# A nanobody against a Desulfovibrio BPL/LPL domain

The surface covered by this nanobody was a largely helical patch on a BPL/LPL catalytic domain-containing protein from Desulfovibrio. It mixed hydrophobic side chains, including a tryptophan, a leucine and a valine, with arginines, acidic residues and a histidine. Nothing here was measured: a model predicted every structure, and each outcome came from comparing the predicted interfaces.

Target sequence: MGRGQLRRQWVSPPGNVYASVVLPQPGPGWSELLPLLAGWCFSRALEGLGFPVRLKWPNDFLLYDRKVAGMLLEERGGRLVLGVGLNLASVPDPGSLRQGCAVPAGTLCADGPLPGPLSLWTALVNAVRKGYTDSSDVVDPSHFPSLVTERLAWMGRRVLVVDGEESAYPARIMGLSDRGGLLLERDGRTEVLFSGSVAPL

Starting nanobody (VHH): QVQLVESGGGLVQVGGSLRLSCVVSGSIGRIISMGWYRQAPGKRREMVADILESGKIHYAGSVKGRFTISRDNAKKTSYLQMNNVKPEDTGVYYCRLMTYNDYWGQGTQVTVSS

Predicted complex (target, then binder):
């Protein structure tokens, strides 16, 4: 629904559109890993749709080092609700299609015709829900952070860690802890970050 | 179509050895892991061993020190060397390939007899 003017736009600006996916509660041992499990399922669903993203801890997704999506996991009335935002590529003109994708900064791209936004979201939602059920039933929670590390953005790189409004420092990403925190190397020491964000140096 | 074909199962005496192989064919995406799972009658499927794209290996506690997982990336094959087998190792062994999707073989029976 697009309403004209000044533009009562239902059209989603990048990163500001949320669709929601209701997920069942996972089995025992997943409580501290829920955000990672949701992010893992979302990243695999995107990769299956042709978008080989990396997870930027804790809840952003990069394609070729640009943020193309984000997520937020919430609990409402005993249910898990995964909110996701996705930057969509513009419909390219015919010239752009002949060269593969036109890739504006931070948007999705594919080699063939993209499905419409609703079809893309439907496929993504279905893939996330299926992957969540399969992963939570089969994968051991104690093994899971190692699997996520295989798709973690900036593994082994130095980044700027933002840990609170007044704290930022360089550190090297070393992986994930058993509880889903970000493992960092700083001044020869290993530290674990459970909240905050990372950015390029 | 991605296909996983297990081989090497069969009857083995307690304390003996067996080597399972899993050959992956078809066009696959980027690999996250190749692994082995097993299912005894009436039980849920459980992980036996897993080797990640990075080379990191995980074993179930019940097989650590007795089983060895390895892979040959050129042949798209994983192997499970089962040594010093016990009756509790009896079951159907499934190869698993994890990419953006989960792929399973049809399973191969391993029976440990005294």
């Amino acid at each position: 629904m697009g309403r004209g003017q000044l533009r009562r736009q239902w059209v989603s600006p990048p990163g500001n559109v949320y669709a929601s996916v209701v997920l069942p509660q996972p089995g025992p041992g997943w409580s501290e890993l829920l955000p990672l499990l949701a992010g893992w399922c979302f990243s695999r669903a995107l990769e299956g749709l042709g978008f080989p993203v990396r997870l930027k801890w804790p809840n952003d997704f990069l394609l070729y080092d640009r943020k193309v999506a984000g997520m937020l996991l919430e609990e409402r009335g005993g249910r898990l609700v995964l909110g996701v935002g996705l930057n969509l590529a513009s419909v390219p003109d015919p010239g752009s299609l002949r060269q593969g994708c036109a890739v504006p900064a931070g948007t999705l791209c594919a080699d063939g015709p993209l499905p419409g936004p609703l079809s893309l979201w439907t496929a993504l939602v279905n893939a996330v829900r299926k992957g969540y059920t399969d992963s939570s039933d089969v994968v051991d929670p104690s093994h899971f952070p190692s699997l996520v590390t295989e798709r973690l953005a900036w593994m082994g790189r130095r980044v700027l860690v933002v840990d609170g409004e007044e704290s930022a420092y360089p550190a090297r990403i070393m992986g994930l802890s058993d509880r889903g925190g970000l493992l960092l190397e700083r001044d020869g020491r290993t530290e674990v970050l459970f909240s905050g964000s990372v950015a390029p140096l | 179509q991605v296909q996983l074909v297990e081989s090497g199962g069969g009857l083995v005496q307690v304390g003996g050895s067996l080597r399972l192989s899993c050959v992956v064919s078809g066009s696959i995406g980027r690999i996250i892991s190749m692994g082995w799972y097993r299912q005894a009658p009436g039980k849920r499927r459980e992980m036996v061993a897993d080797i990640l794209e990075s080379g990191k290996i995980h074993y179930a506690g019940s097989v650590k020190g007795r089983f060895t997982i390895s892979r040959d990336n050129a042949k798209k094959t994983s192997y499970l060397q089962m040594n010093n087998v016990k009756p509790e190792d009896t079951g159907v062994y499934y190869c698993r390939l994890m990419t953006y999707n989960d792929y399973w073989g049809q399973g191969t029976q391993v029976t440990v007899s005294s």

Residues are numbered sequentially along each chain, not by an antibody scheme. All substitutions were in the nanobody. Each variant was built from and compared with the best design up to that point, called the template.

## CDR1 and CDR3 around the target's W40, L147 and R151

The first variant carried R30K in CDR1. The arginine made a backbone hydrogen bond to target R151, while its positive charge lay close to target R54 and R151. The variant was a better predicted binder and became the template. Lysine kept both the hydrogen bond and the like-charged neighbors. Elsewhere, binder E53 lost its salt bridge to target R151, and binder K56 its hydrogen bond to target S146. The smaller charged group may have sat more easily beside two arginines, but the contacts did not explain the gain.

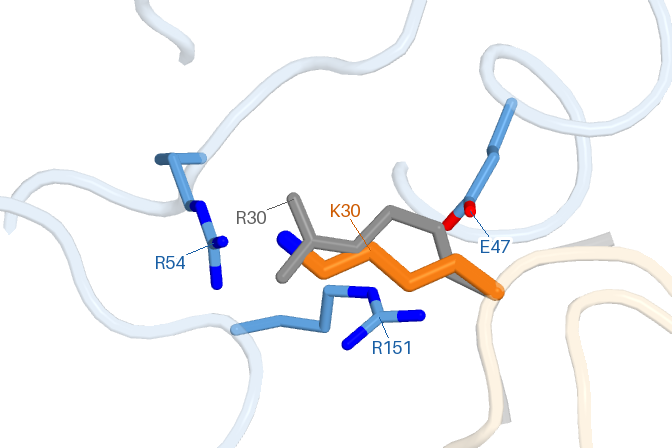
R30K near target E47, R54 and R151, with the old side chain in gray, the new one in orange and target residues in blue. Only one of the repeated predictions is pictured each time, with dashes for its possible hydrogen bonds; only those that persist from model to model count as bonds in the text.

S33K, also in CDR1, replaced a serine that only grazed target L147. This was computed to be strongly unfavorable, and the complex could no longer be modelled with confidence. A long, charged side chain probably found neither room nor a partner beside the leucine. A residue that makes little contact does not necessarily have free space around it.

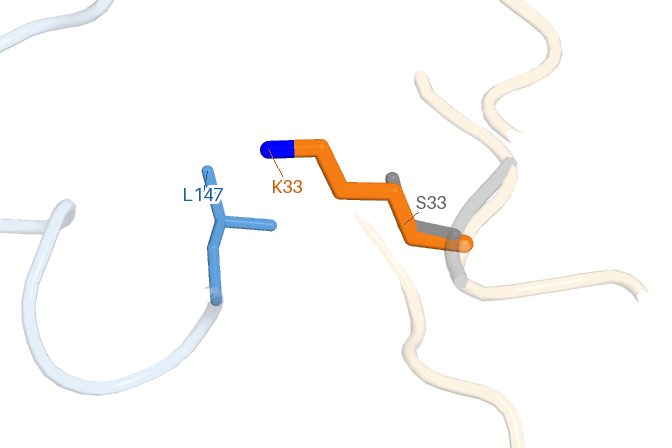
S33K overlaid on the template's pose, beside target L147.

In CDR3, M98L changed a methionine that rested against target W40 and L147. The result was a much poorer predicted binder, with no reliable binding pose. Both residues are hydrophobic and similar in size, so shape was the likelier cause. Leucine forks at its gamma carbon and may not have fitted where the flexible, unbranched methionine did.

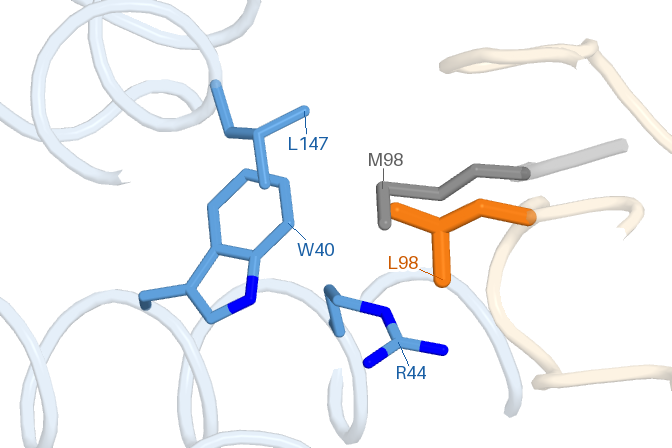
M98L with target W40, R44 and L147.

I32M altered a CDR1 isoleucine that, in the template, lay against target E150 and R151. The substitution was computed to be unfavorable. Methionine kept the contact with R151 but exchanged E150 for target R44, and binder L52 picked up a contact with target L147. The compact, branched isoleucine may have held this junction in better order than a longer, more mobile chain.

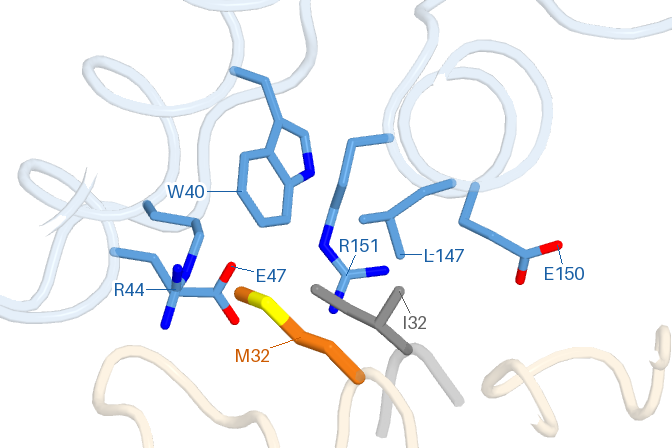
I32M among target W40, R44, E47, L147, E150 and R151.

## CDR2 and CDR3 along the target's polar residues

S54T added a methyl group to a CDR2 serine that hydrogen-bonded to target E150 through both backbone and side chain. This variant was a far poorer predicted binder, and its placement on the target was uncertain. Threonine retains a hydroxyl, so having the right functional group was evidently not enough. Its branch may have crowded the loop or turned the hydroxyl away from the glutamate.

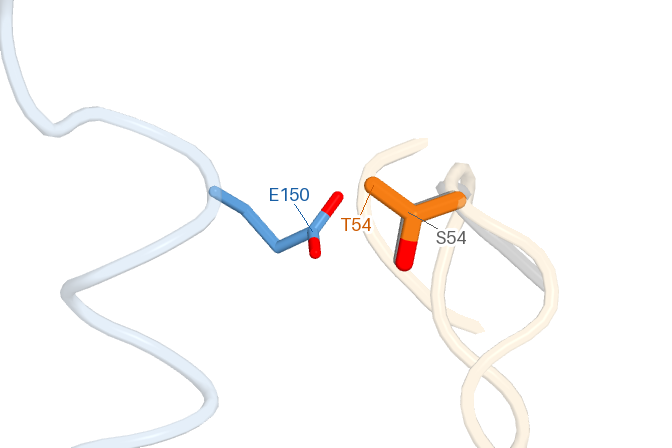
S54T superimposed on the template's pose, next to target E150.

One variant combined S33Y in CDR1 with Y100L in CDR3. Binder S33 had only light contact with target L147, whereas binder Y100 lay across target E47 and G48 and made a backbone hydrogen bond to target R44. Together the substitutions were computed to be highly unfavorable, leaving no dependable model of the complex. Added bulk at 33 or the missing ring at 100 could each have been responsible, and this variant could not separate them.

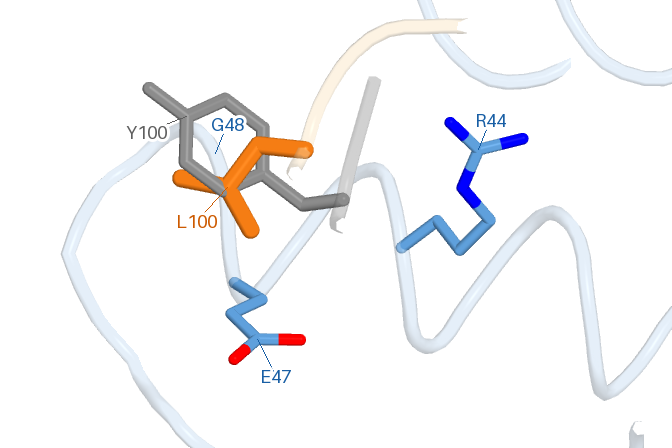
The Y100L substitution with target R44, E47 and G48.

M98I and N101I were made together in CDR3. The methionine contacted target W40 and L147, and the asparagine's backbone hydrogen-bonded to target R44. The pair gave a better predicted binder, and both were carried into the template. Binder I98 kept both hydrophobic contacts, I101 only brushed R44, and binder E53 regained its salt bridge to target R151. Isoleucine branches nearer the backbone than leucine, which may have suited position 98 or stiffened the loop, but neither substitution could be credited alone.

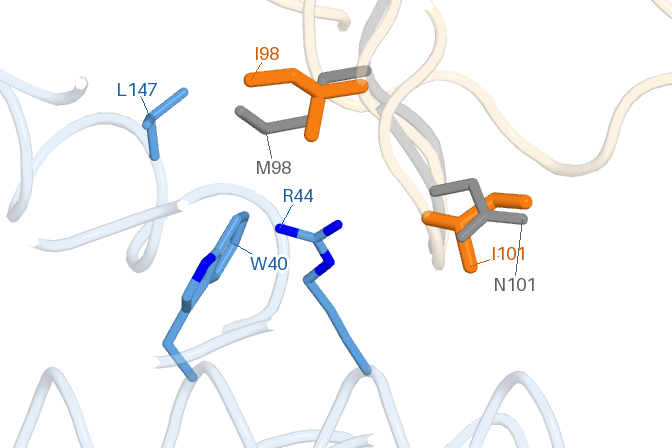
M98I and N101I with target W40, R44 and L147.

D50E lengthened a CDR2 aspartate that was hydrogen-bonded to target H143. Despite the unchanged charge, it was computed to be very unfavorable. The glutamate lost the hydrogen bond and made only faint contact with target L147, while binder D102 was no longer close to target D134. The extra methylene probably carried the carboxylate past the histidine and toward a nonpolar surface.

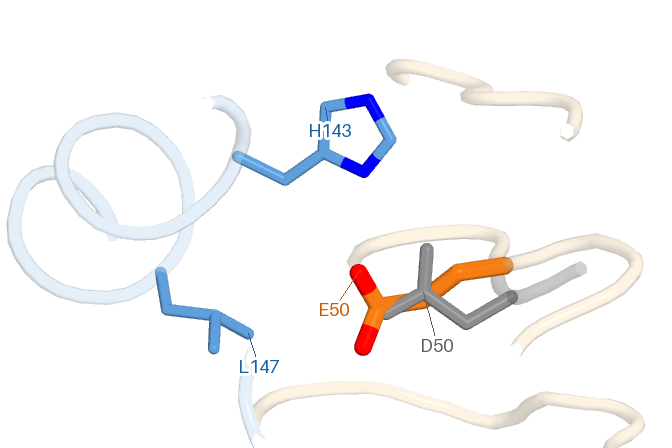
D50E beside target H143 and L147.

D102L replaced a CDR3 aspartate with mixed surroundings: it formed a salt bridge with target R44 but also lay near the like charge of target D134. The variant was a much poorer predicted binder and had no well-defined pose. Leucine is close to aspartate in shape but carries no charge, which suggested that the salt bridge was worth more than any relief from repulsion.

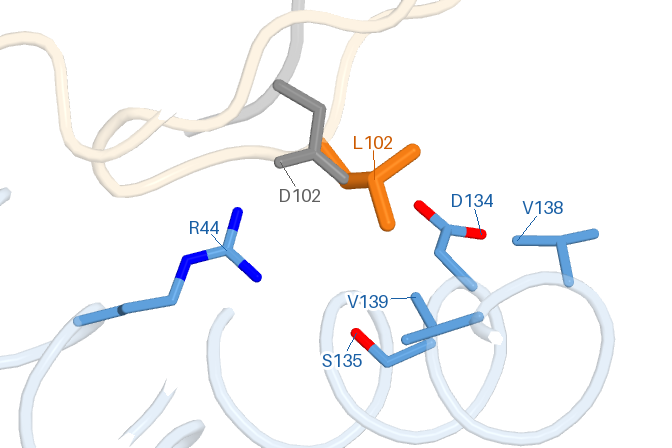
D102L with target R44, D134, S135, V138 and V139.

S54D put an aspartate in place of the serine whose backbone and hydroxyl bonded to target E150. The computed effect was strongly unfavorable, and no convincing complex emerged. Aspartate normally cannot donate a side-chain hydrogen bond, and it would repel the glutamate. Taken with the threonine result, this pointed to a need for a small, unbranched donor.

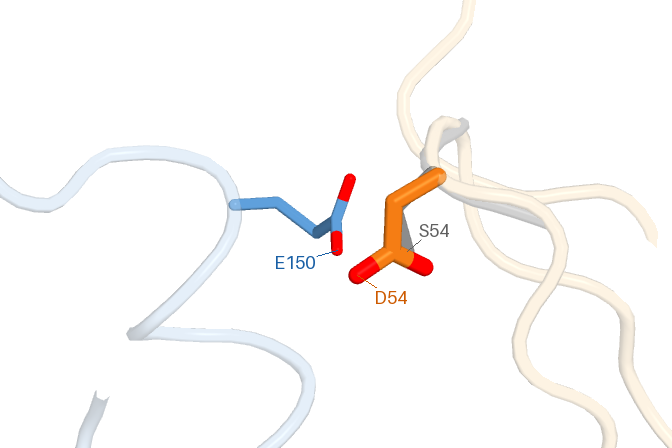
S54D laid onto the template's pose, with target E150.

Y100N changed, on its own, the tyrosine that covered target E47 and G48 and bonded through its backbone to target R44. A far poorer predicted binder resulted, without a trustworthy pose. Asparagine could in principle have kept the backbone bond, so the lost ring was the likelier cause. A glycine leaves a flat spot on a helix, which an aromatic ring can cover well. The earlier variant containing Y100L was consistent with this reading.

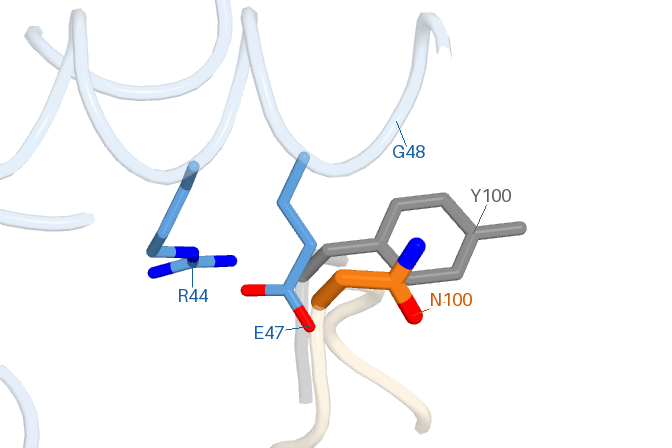
Y100N overlaid on the template's pose, near target R44, E47 and G48.

D102M placed methionine at the aspartate that paired with target R44 and neighbored target D134. It was computed to be highly unfavorable, and the binding mode became uncertain. A flexible hydrophobic chain thus did no better than a branched one, strengthening the inference that the negative charge mattered.

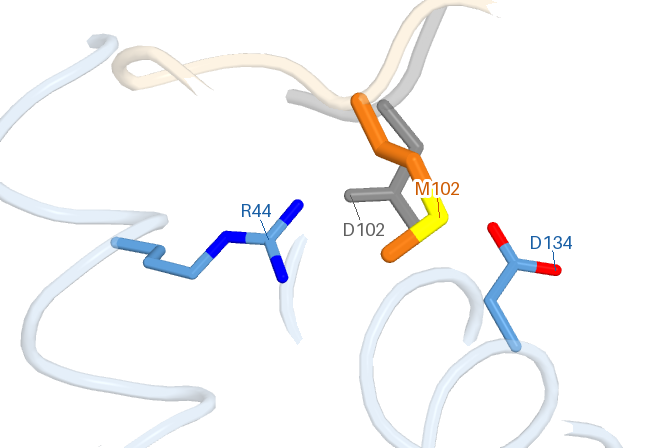
D102M with target R44 and D134.

## The base of CDR3 and the nonpolar contacts

R96F changed an arginine at the base of CDR3 that made only marginal contact with target D134, V138 and V139. The variant was a much better predicted binder and became the template. Phenylalanine made no persistent contact with the target, so direct interactions did not account for the gain. Removing a charge from beside two valines may have helped, or the ring may have supported CDR3 from within the nanobody.

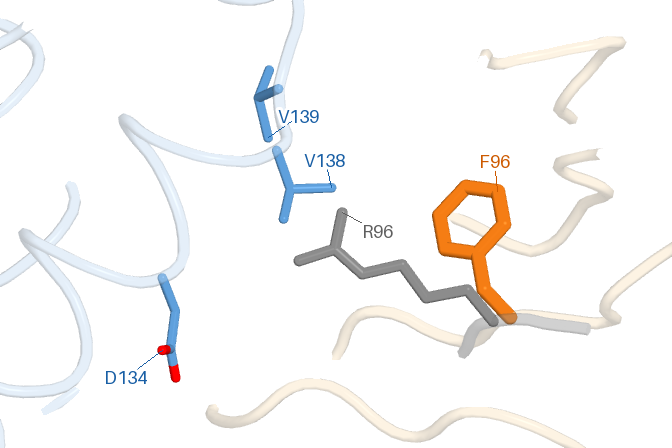
R96F with target D134, V138 and V139.

L52I moved the branch point of a CDR2 leucine that sat against target S146 and E150. This was computed to be markedly unfavorable. Isoleucine kept only the E150 contact. The neighboring binder E53 now leaned on E150, having lost both its backbone hydrogen bond to that residue and its salt bridge to target R151. A small change of shape seemed to have shifted the loop and disturbed the polar bonds next door.

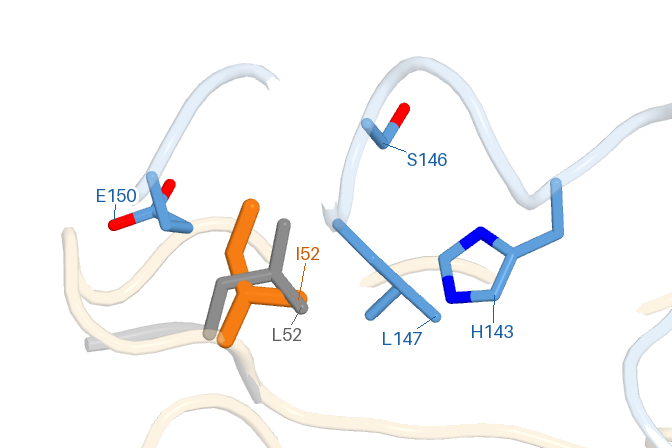
L52I among target H143, S146, L147 and E150.

F96Y added a hydroxyl to the binder's phenylalanine, which had no lasting contact with the target. Predicted binding was essentially unchanged, and the template kept F96. Tyrosine likewise formed no stable contact. Either ring apparently served, as would be expected if the benefit came from losing the arginine or from packing within the binder.

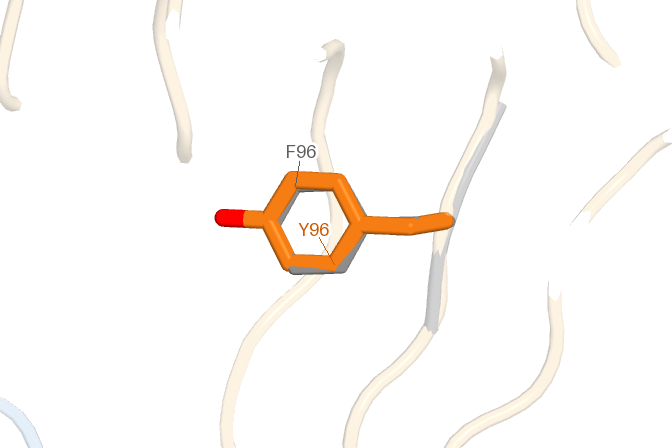
F96Y, with no target residue near enough to be drawn.

I98V trimmed one carbon from the isoleucine that contacted target W40 and L147. The substitution was computed to be about neutral, so I98 stayed. Valine held on to W40 but no longer reached L147. That second contact therefore seemed dispensable, and the beta branch shared by valine and isoleucine appeared to suit a site where leucine had fared badly.

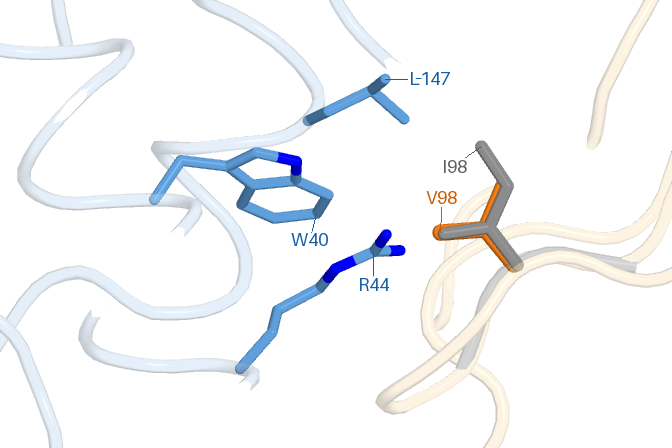
I98V with target W40, R44 and L147.

## The whole interface

The best design carried R30K, R96F, M98I and N101I. It was a far better predicted binder than the starting nanobody, and its interface was modelled with confidence.

Final sequence: QVQLVESGGGLVQVGGSLRLSCVVSGSIGKIISMGWYRQAPGKRREMVADILESGKIHYAGSVKGRFTISRDNAKKTSYLQMNNVKPEDTGVYYCFLITYIDYWGQGTQVTVSS

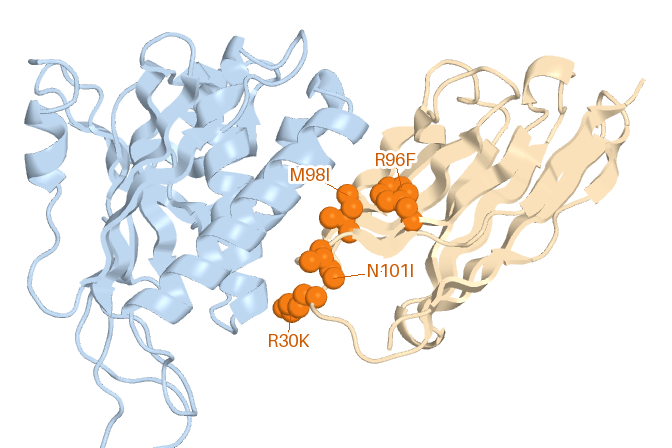
The final complex, with the target in pale blue, the binder in pale orange and the side chains that differ from the start as orange spheres.

On this target, the predictions favored short polar side chains at three binder positions: D50 for target H143, S54 for target E150 and D102 for target R44. Between them lay nonpolar contacts that depended on shape. Binder I32 was preferred against target W40, R44, E150 and R151, L52 against target S146 and E150, and isoleucine or valine at 98 against target W40. The ring of binder Y100 was favored over target E47 and G48.

Binder E53 also paired with target R151, T99 bonded through its backbone to target R44, M47 and H58 met target H143, and Y37 and W104 met target V138, although none of these positions was varied. At the margins, the predictions preferred an aromatic ring to arginine at binder position 96 and lysine to arginine at 30. Isoleucine at 101 was favored only as part of a pair.

The predictions argued against enlarging binder S33, lengthening D50, branching or charging S54, making D102 hydrophobic and removing the ring of Y100. They also argued against treating hydrophobic residues as interchangeable: methionine at 32, isoleucine at 52 and leucine at 98 each gave a poorer predicted binder.